# A nanobody against FliS, swap by swap

The target is the bacterial flagellar secretion chaperone FliS: MMQKNPGVRDYKSMQILSSKPEKLILLLYDGAIKFIHQGQSSMEREELEEAHNNLIRAQNILAELMGSLNFDKGGEIASNLFRIYEFMHHTLVQANVKKDPVALGRVCEQLKRLRESWFQALKNEESKNVRETENGLELGGGSKKGISLRG

The starting binder is a 125-residue nanobody: QVQLQESGGGLVQAGGSLRLSCAASGRTSSINAIGWFRKAPGKEREFVAAIIWGAEFTYYADSVKGRFAFSRDNAKNTVYLQMNSLKPEDTAVYYCVAGRSFLRVVSGDDALNYWGQGTQVTVSS

Structure prediction before any mutation:
């Protein structure tokens, strides 16, 4: 269900996402990937406390990404991202309990794909703003401004 | 619900150090990020630094990177900002900010975050 008065909320969310937050989102992705790799490496070395600590840090970054979604502006795209992040978070919890480095690798690959998609969307938004708005702005459905792709 | 108490400000000569503290109390279970902003006379309030509590993930403004560092005491719900190699341009009132997400804290939104009362830092040349 979308909020009433979308112009005010869209403007405020757009400013946050378009001025600085997009670089922060990429940093969060990089942080999560790093912690998962460190956790996986720690499992392979049988350093289980270190593995646990790194995976908890990655889980908390995913929680941050989930909490940062703008459902009013992002609509179905934000909902899809939430489900993807939630699945990855759950997978990390289970992989940590079961000490399953293969599952960690799968989450890491999905994060890398999402990061690349997010990076390309932000690059395209910066260089092609005017062209994308000539015909059917907002009418095209999904929010390309400040919200990541489907994952 | 959430109260923030800053301390540790004061007067210091350029090149010196100070350590700011921010203690959180009240209903802190929903706070996931804590940070600092500063307001200097004649300037807009600006972001200084923030940390995601559970991930030990920190982010610093370019102007303070390498000179300022976070640490925390989980038992006391307290974060510290160690400020080294201080410059006259670091002179400002420093405000602790806490919120439910890292992006909310970095945004500096008054309504989405909890704010402390501020502590003065003065760096003399």
């Amino acid at each position: 269900m979308m909020q009433k008065n979308p112009g005010v909320r869209d403007y405020k969310s757009m400013q946050i996402l378009s001025s600085k937050p997009e670089k922060l989102i990429l940093l969060l992705y990089d942080g999560a990937i790093k912690f998962i790799h460190q956790g996986q490496s720690s499992m392979e070395r049988e350093e289980l406390e270190e593995a646990h600590n790194n995976l908890i840090r990655a889980q908390n970054i995913l929680a941050e990404l989930m909490g940062s979604l703008n459902f009013d502006k992002g609509g179905e795209i934000a909902s899809n991202l939430f489900r993807i992040y939630e699945f990855m978070h759950h997978t990390l919890v289970q992989a940590n309990v079961k000490k399953d480095p293969v599952a960690l690798g799968r989450v890491c690959e999905q994060l890398k794909r999402l990061r690349e998609s997010w990076f390309q969307a932000l690059k395209n938004e910066e260089s092609k703003n005017v062209r994308e708005t000539e015909n059917g702005l907002e009418l095209g459905g999904g929010s390309k401004k400040g919200i990541s792709l489907r994952g | 619900q959430v109260q923030l108490q800053e301390s540790g400000g004061g007067l210091v000569q350029a090149g010196g150090s100070l350590r700011l503290s921010c203690a959180a109390s009240g209903r802190t279970s929903s706070i996931n990020a804590i940070g600092w902003f500063r307001k200097a006379p004649g300037k807009e309030r600006e972001f200084v630094a923030a940390i995601i509590w559970g991930a030990e993930f920190t982010y610093y403004a370019d102007s303070v990177k390498g000179r300022f560092a976070f640490s925390r005491d989980n038992a006391k719900n307290t974060v510290y900002l160690q400020m080294n190699s201080l410059k006259p341009e670091d002179t400002a009132v420093y405000y602790c900010v806490a919120g439910r997400s890292f992006l909310r804290v970095v945004s500096g939104d008054d309504a989405l975050n909890y704010w402390g009362q501020g502590t003065q830092v003065t760096v003399s040349s």

The site is helical. It offers a nonpolar surface (Pro21, Leu24, Ile25, Leu27, Leu28, Gly31, Phe35, Ile61) and a more polar stretch (Arg57, Asn60, Glu64, Gly67, Ser68), which the binder meets with CDR2 and CDR3. Numbering is sequential along each chain, with no antibody scheme.

Every structure and binding effect here is computed, and none is measured. Each mutant is compared with the template, the best design so far.

## Gly54→Ser/Glu56→Asp/Ser101→Ile

Would the binder bind better or worse after these swaps?

Result: Far worse, by prediction. In the template's CDR2, Gly54 makes a backbone hydrogen bond to target Asn60 and Glu56 a salt bridge with target Arg57. CDR3's Ser101 only grazes target Glu64 and Ser68. The mutant cannot be placed reliably, and no single swap can be blamed.

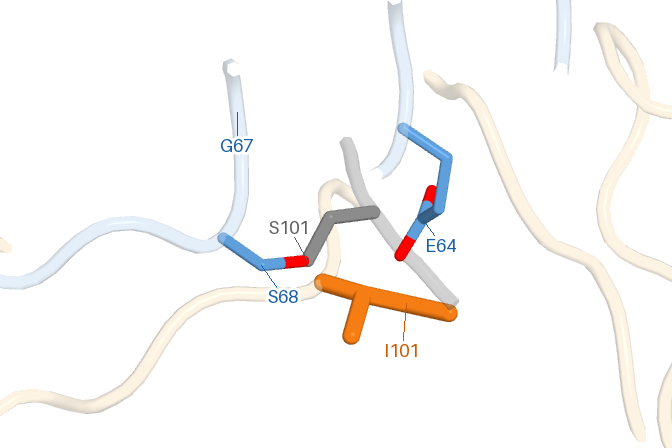
Ser101→Ile on the template's pose near target Glu64, Gly67 and Ser68, with the old side chain gray, the new orange and the target blue. Throughout, dashed lines are the polar contacts of just the one model drawn; the text goes by what most predictions agree on, which may be fewer bonds.

## Phe102→His

Suppose we introduce Phe102→His: what happens to binding?

Result: Predicted binding decreases sharply. CDR3's Phe102 lies against target Leu24 and Glu64, and its backbone hydrogen-bonds to Glu64. Histidine yields no dependable pose, perhaps because its polar ring is a poor partner for leucine.

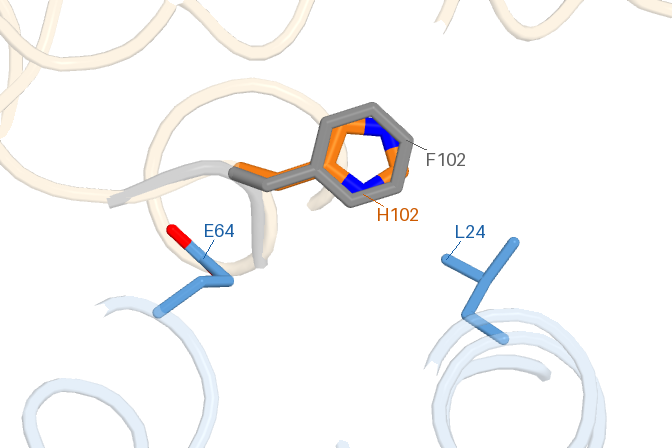
Phe102→His on the template's pose, with target Leu24 and Glu64.

## Ser101→Tyr/Phe102→Pro/Asp109→Asn

How does predicted affinity change with these CDR3 swaps?

Result: It falls steeply, leaving the pose uncertain. Proline lacks both Phe102's ring and a backbone NH, tyrosine adds bulk beside target Glu64, and binder Asp109 has no steady contact to lose. Their effects cannot be separated.

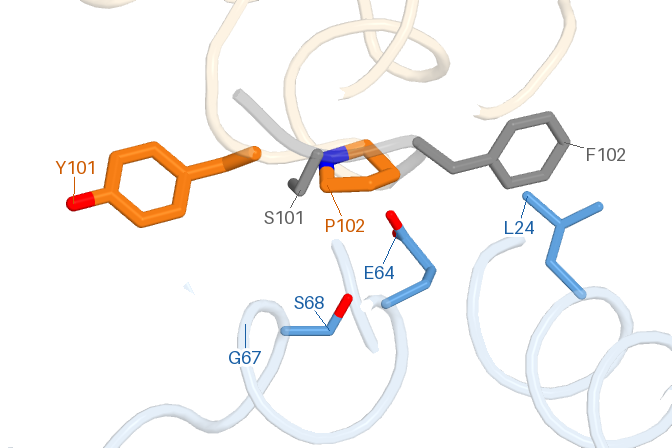
Phe102→Pro and Ser101→Tyr on the template's pose, with target Leu24, Glu64, Gly67 and Ser68.

## Glu56→Gly

Is the Glu56→Gly mutant a stronger binder?

Result: No, it is predicted to be much weaker. Glycine cannot form the salt bridge with target Arg57, and no convincing complex emerges. The charge pair probably anchors CDR2, though added flexibility may also hurt.

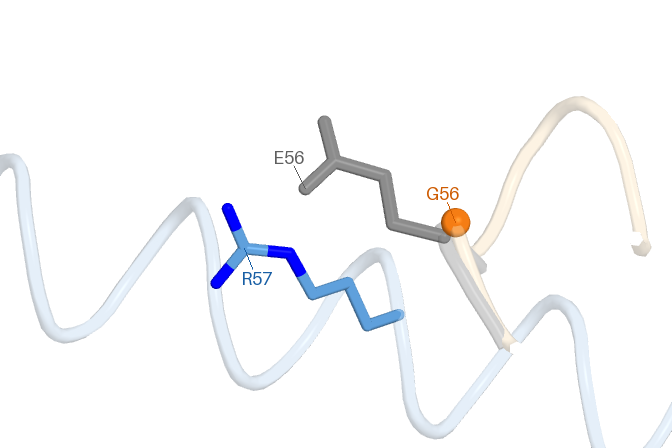
Glu56→Gly on the template's pose, with target Arg57.

## Ser101→Asp

What happens to binding in the Ser101→Asp mutant?

Result: It is expected to go far down. Serine sits at the fringe of target Glu64, so aspartate would bring like charges together. That repulsion could explain the lack of a trustworthy pose.

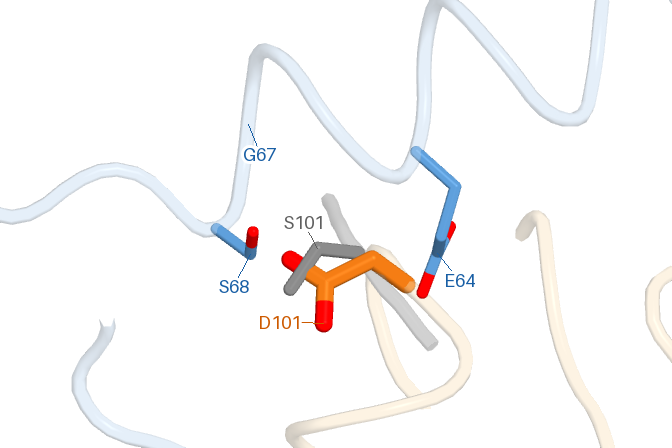
Ser101→Asp with target Glu64, Gly67 and Ser68.

## Ala55→Ser

Would Ala55→Ser tighten or loosen the grip on the target?

Result: Loosen it greatly, in the model. CDR2's Ala55 nestles against target Arg57 and Ile61, whereas the mutant finds no clear placement. A hydroxyl may be costly to bury here, though the contacts hardly explain so large a loss.

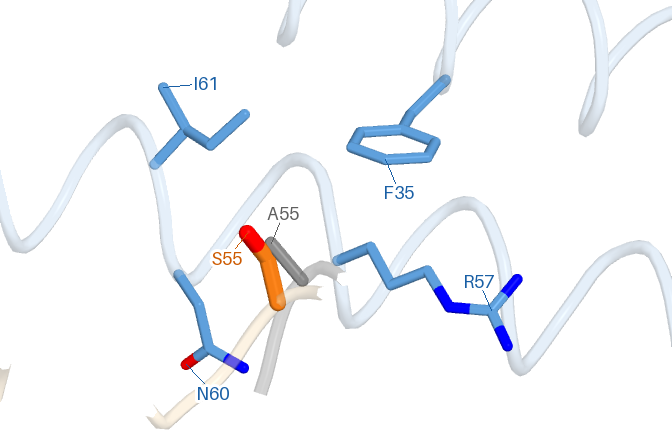
Ala55→Ser with target Phe35, Arg57, Asn60 and Ile61.

## Ile52→Lys

Would binding be better or worse after Ile52→Lys?

Result: Much worse, as computed. CDR2's Ile52 just brushes target Leu28 and Glu64. Lysine could in principle pair with the glutamate, but no reliable pose appears, suggesting that its charge fits poorly in partly nonpolar surroundings.

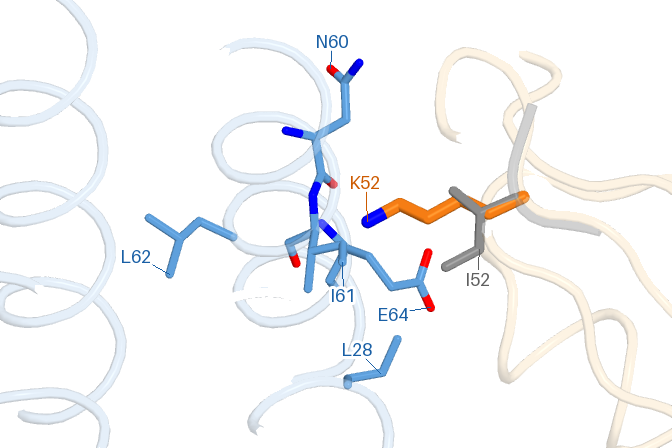
Ile52→Lys on the template's pose, with target Leu28, Ile61 and Glu64.

## Ala55→Pro

If we introduce Ala55→Pro, what becomes of binding?

Result: Modelled binding drops heavily, and the pose is unresolved. Proline is nonpolar like alanine, but its ring may distort the loop or crowd target Arg57 and Ile61.

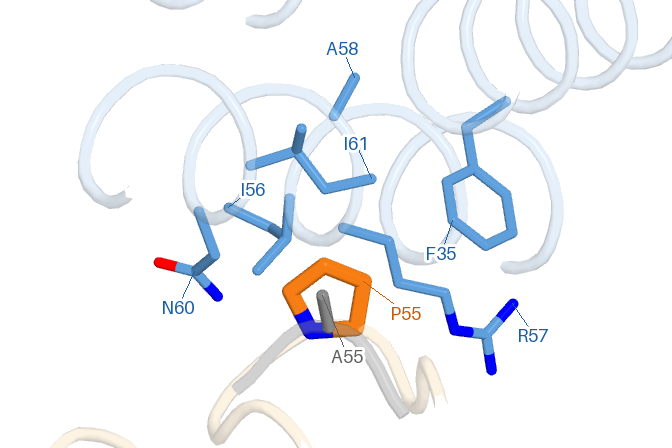
Ala55→Pro on the template's pose, with target Arg57, Asn60 and Ile61.

## Tyr59→Glu

What does Tyr59→Glu do to predicted affinity?

Result: It falls a long way. CDR2's Tyr59 covers target Leu24 and Leu27. Glutamate puts a charge in place of that ring, plausibly why the mutant has no credible docking.

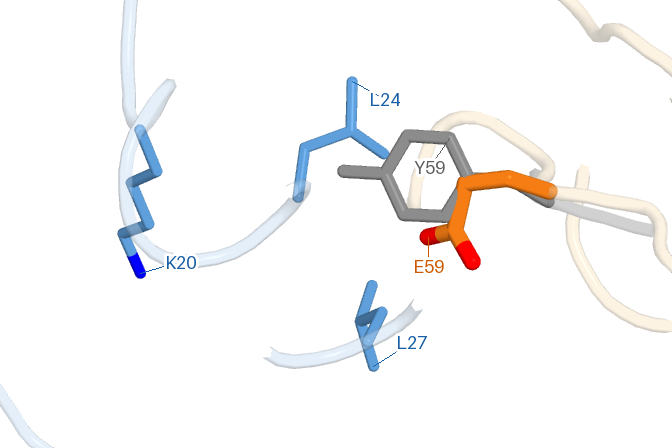
Tyr59→Glu with target Lys20, Leu24 and Leu27.

## Ala55→Glu

Does Ala55→Glu make a stronger binder?

Result: No, a far weaker one is predicted, with no settled pose. Target Arg57 offers an opposite charge, but glutamate probably cannot fit where alanine's methyl meets Ile61.

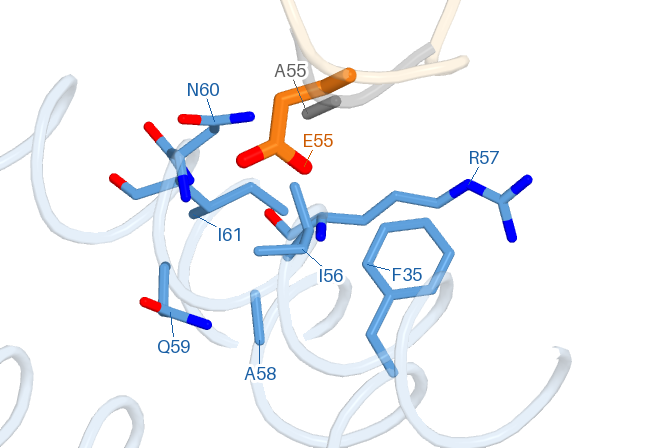
Ala55→Glu on the template's pose, with target Phe35, Arg57 and Ile61.

## Ser101→Asn

Where does binding go in the Ser101→Asn mutant?

Result: It is expected to stay about level. The pose shifts, and serine's faint contacts give way to a hydrogen bond with the backbone of target Gly67. Asparagine is shaped like aspartate but neutral, which supports charge as aspartate's problem. The template is unchanged.

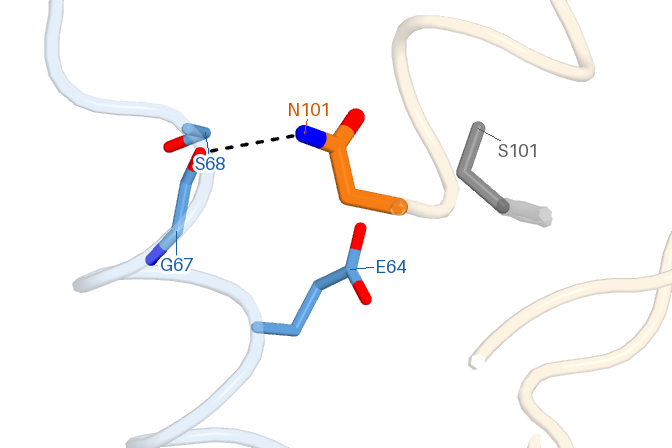
Ser101→Asn with target Glu64, Gly67 and Ser68.

## Leu103→Gln

Would Leu103→Gln tighten or loosen the grip?

Result: Neither, according to the prediction. CDR3's Leu103 rests against target Leu24 and Ser68. In a shifted pose, glutamine loses that packing but keeps the backbone hydrogen bond to target Glu64, so the backbone may matter more here. The swap is not kept.

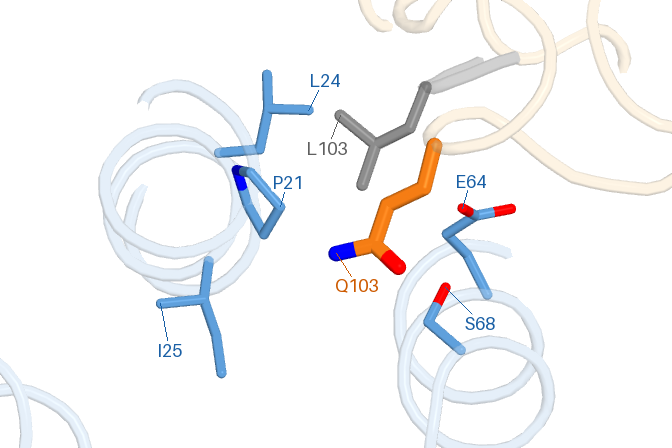
Leu103→Gln with target Pro21, Leu24, Ile25, Glu64 and Ser68.

## Ala55→Thr

Is binding better or worse after Ala55→Thr?

Result: Worse, the model suggests. Threonine keeps target Arg57 but trades Ile61 for Phe35 as the pose moves. Binder Gly54 loses its hydrogen bond, Glu56 its salt bridge and Phe102 its packing against target Glu64. New contacts, from binder Ser101 and Leu103 to Glu64 and from Phe102 to Leu27, apparently cannot compensate. Serine is smaller yet fares worse, so size alone does not explain this position.

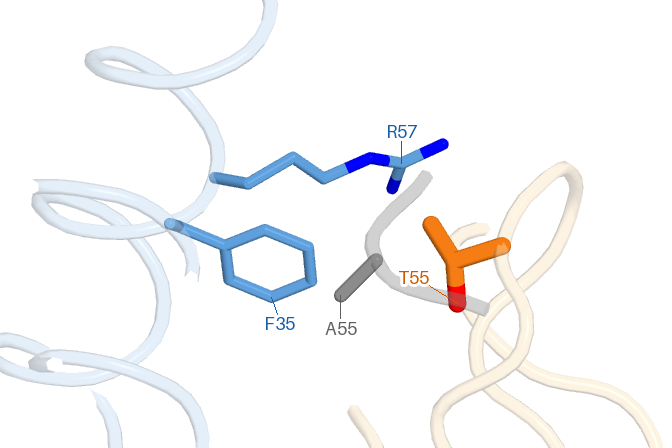
Ala55→Thr with target Phe35 and Arg57, the old binder laid onto the new pose.

## Tyr59→Phe/Ser101→Asn/Phe102→His

Suppose we introduce all three: what happens to binding?

Result: Predicted binding decreases drastically, with no firm pose. Asn101 is tolerated alone, whereas His102 beside target Leu24 is already very damaging alone, making it the likely cause. Removing the hydroxyl from binder Tyr59, next to target Leu24 and Leu27, cannot be judged separately.

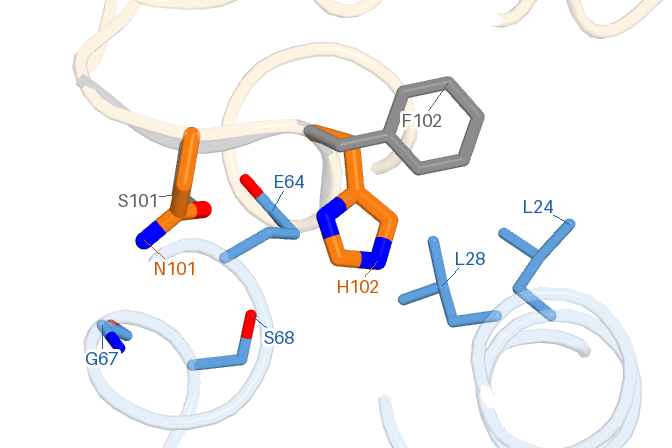
Phe102→His and Ser101→Asn on the template's pose, with target Leu24, Leu28 and Glu64.

## Ile52→Leu

How does predicted affinity respond to Ile52→Leu?

Result: It rises. Where isoleucine only skims the target, leucine settles against Ile61 and Glu64. The pose adjusts, and binder Ser101 gains a hydrogen bond to Glu64. Moving the branch one carbon outward seems to improve the fit without bringing lysine's charge. This mutant becomes the template.

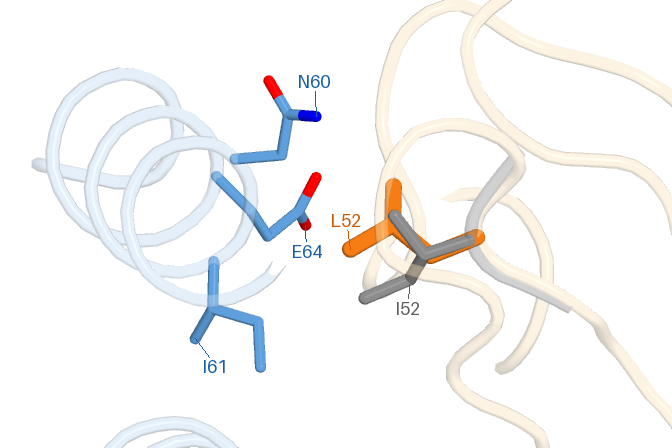
Ile52→Leu with target Asn60, Ile61 and Glu64, the old binder laid onto the new pose.

## Gly54→Pro/Arg104→Lys/Gly108→Thr

Is this mutant a stronger binder?

Result: Yes, it is predicted to be stronger. In a shifted pose, Pro54 keeps the backbone hydrogen bond to target Asn60 and now presses against that residue, as does binder Ala55. In CDR3, position 104 exchanges a glancing contact with target Gly151 for one with Gly67, and 108 still makes no lasting contact. Proline may stiffen CDR2 usefully, but no swap is tested alone. All three join the template.

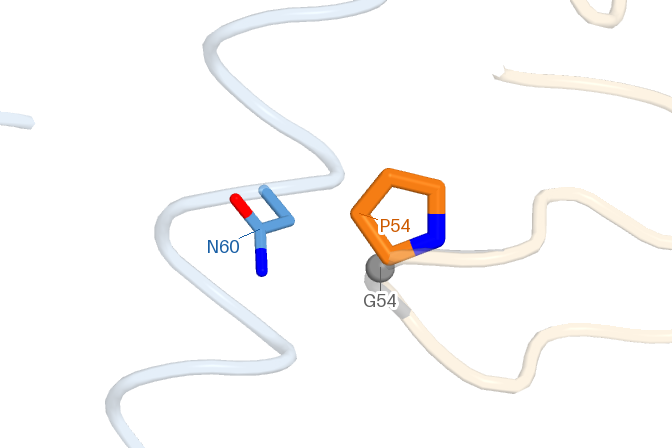
Gly54→Pro with target Asn60.

## Phe102→Met

What happens to binding in the Phe102→Met mutant?

Result: It is expected to go up. In the current template, Phe102 leans on target Leu28 and Glu64. With the pose shifting again, methionine lies against Leu24 instead and retains the backbone bond to Glu64. Unlike histidine, it is nonpolar and flexible, which may suit the leucine surface. The swap is carried forward.

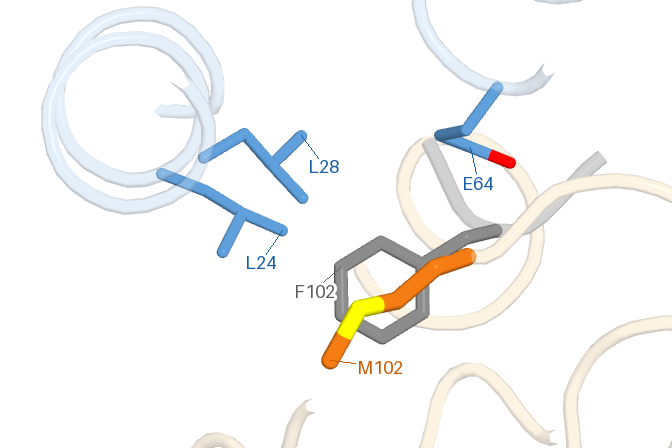
Phe102→Met with target Leu24, Leu28 and Glu64.

## Ser107→Ala

Would Ser107→Ala tighten or loosen the grip?

Result: Neither, as modelled. CDR3's Ser107 sits against target Pro21, while alanine, in a shifted pose, lightly touches Ser19, Lys20 and Pro21. The hydroxyl seems to contribute little, and the template keeps serine.

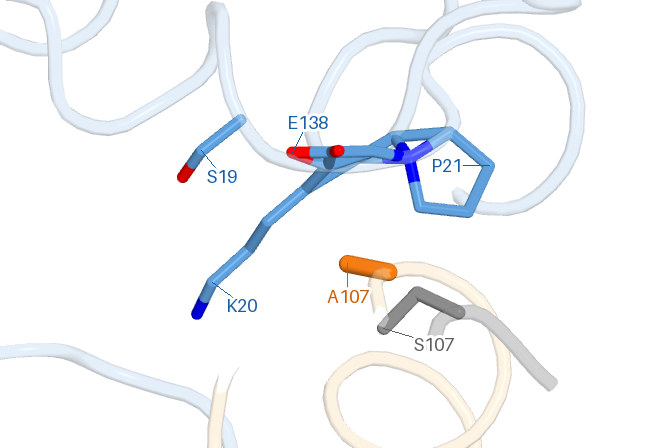
Ser107→Ala with target Ser19, Lys20 and Pro21.

## What FliS wants from a binder

The best design carries Ile52→Leu/Gly54→Pro/Phe102→Met/Arg104→Lys/Gly108→Thr and is predicted to bind far better than the start, with a confidently modelled interface.

Its sequence is: QVQLQESGGGLVQAGGSLRLSCAASGRTSSINAIGWFRKAPGKEREFVAAILWPAEFTYYADSVKGRFAFSRDNAKNTVYLQMNSLKPEDTAVYYCVAGRSMLKVVSTDDALNYWGQGTQVTVSS

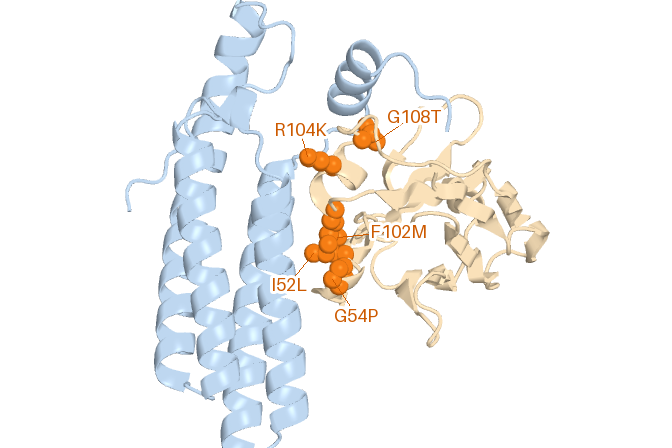
The final complex, with the target pale blue, the binder pale orange and the side chains that differ from the start as orange spheres.

The predictions favor nonpolar cover for target Leu24 and its neighbors, supplied by binder Phe57, Tyr59, Met102, Leu103 and Val106. Position 103 tolerates glutamine, and Phe57 and Val106 are untested.

In CDR2, they favor leucine at 52, alanine at 55 and glutamate at 56 to pair with target Arg57. Proline at 54 fits against target Asn60, though its benefit is not isolated. Around target Glu64, they favor a small, neutral, polar residue at binder 101 and backbone hydrogen bonds from 102 and 103.

They argue against lysine at 52, glycine at 56, acidic residues at 59 or 101, histidine at 102, and every replacement tried for Ala55.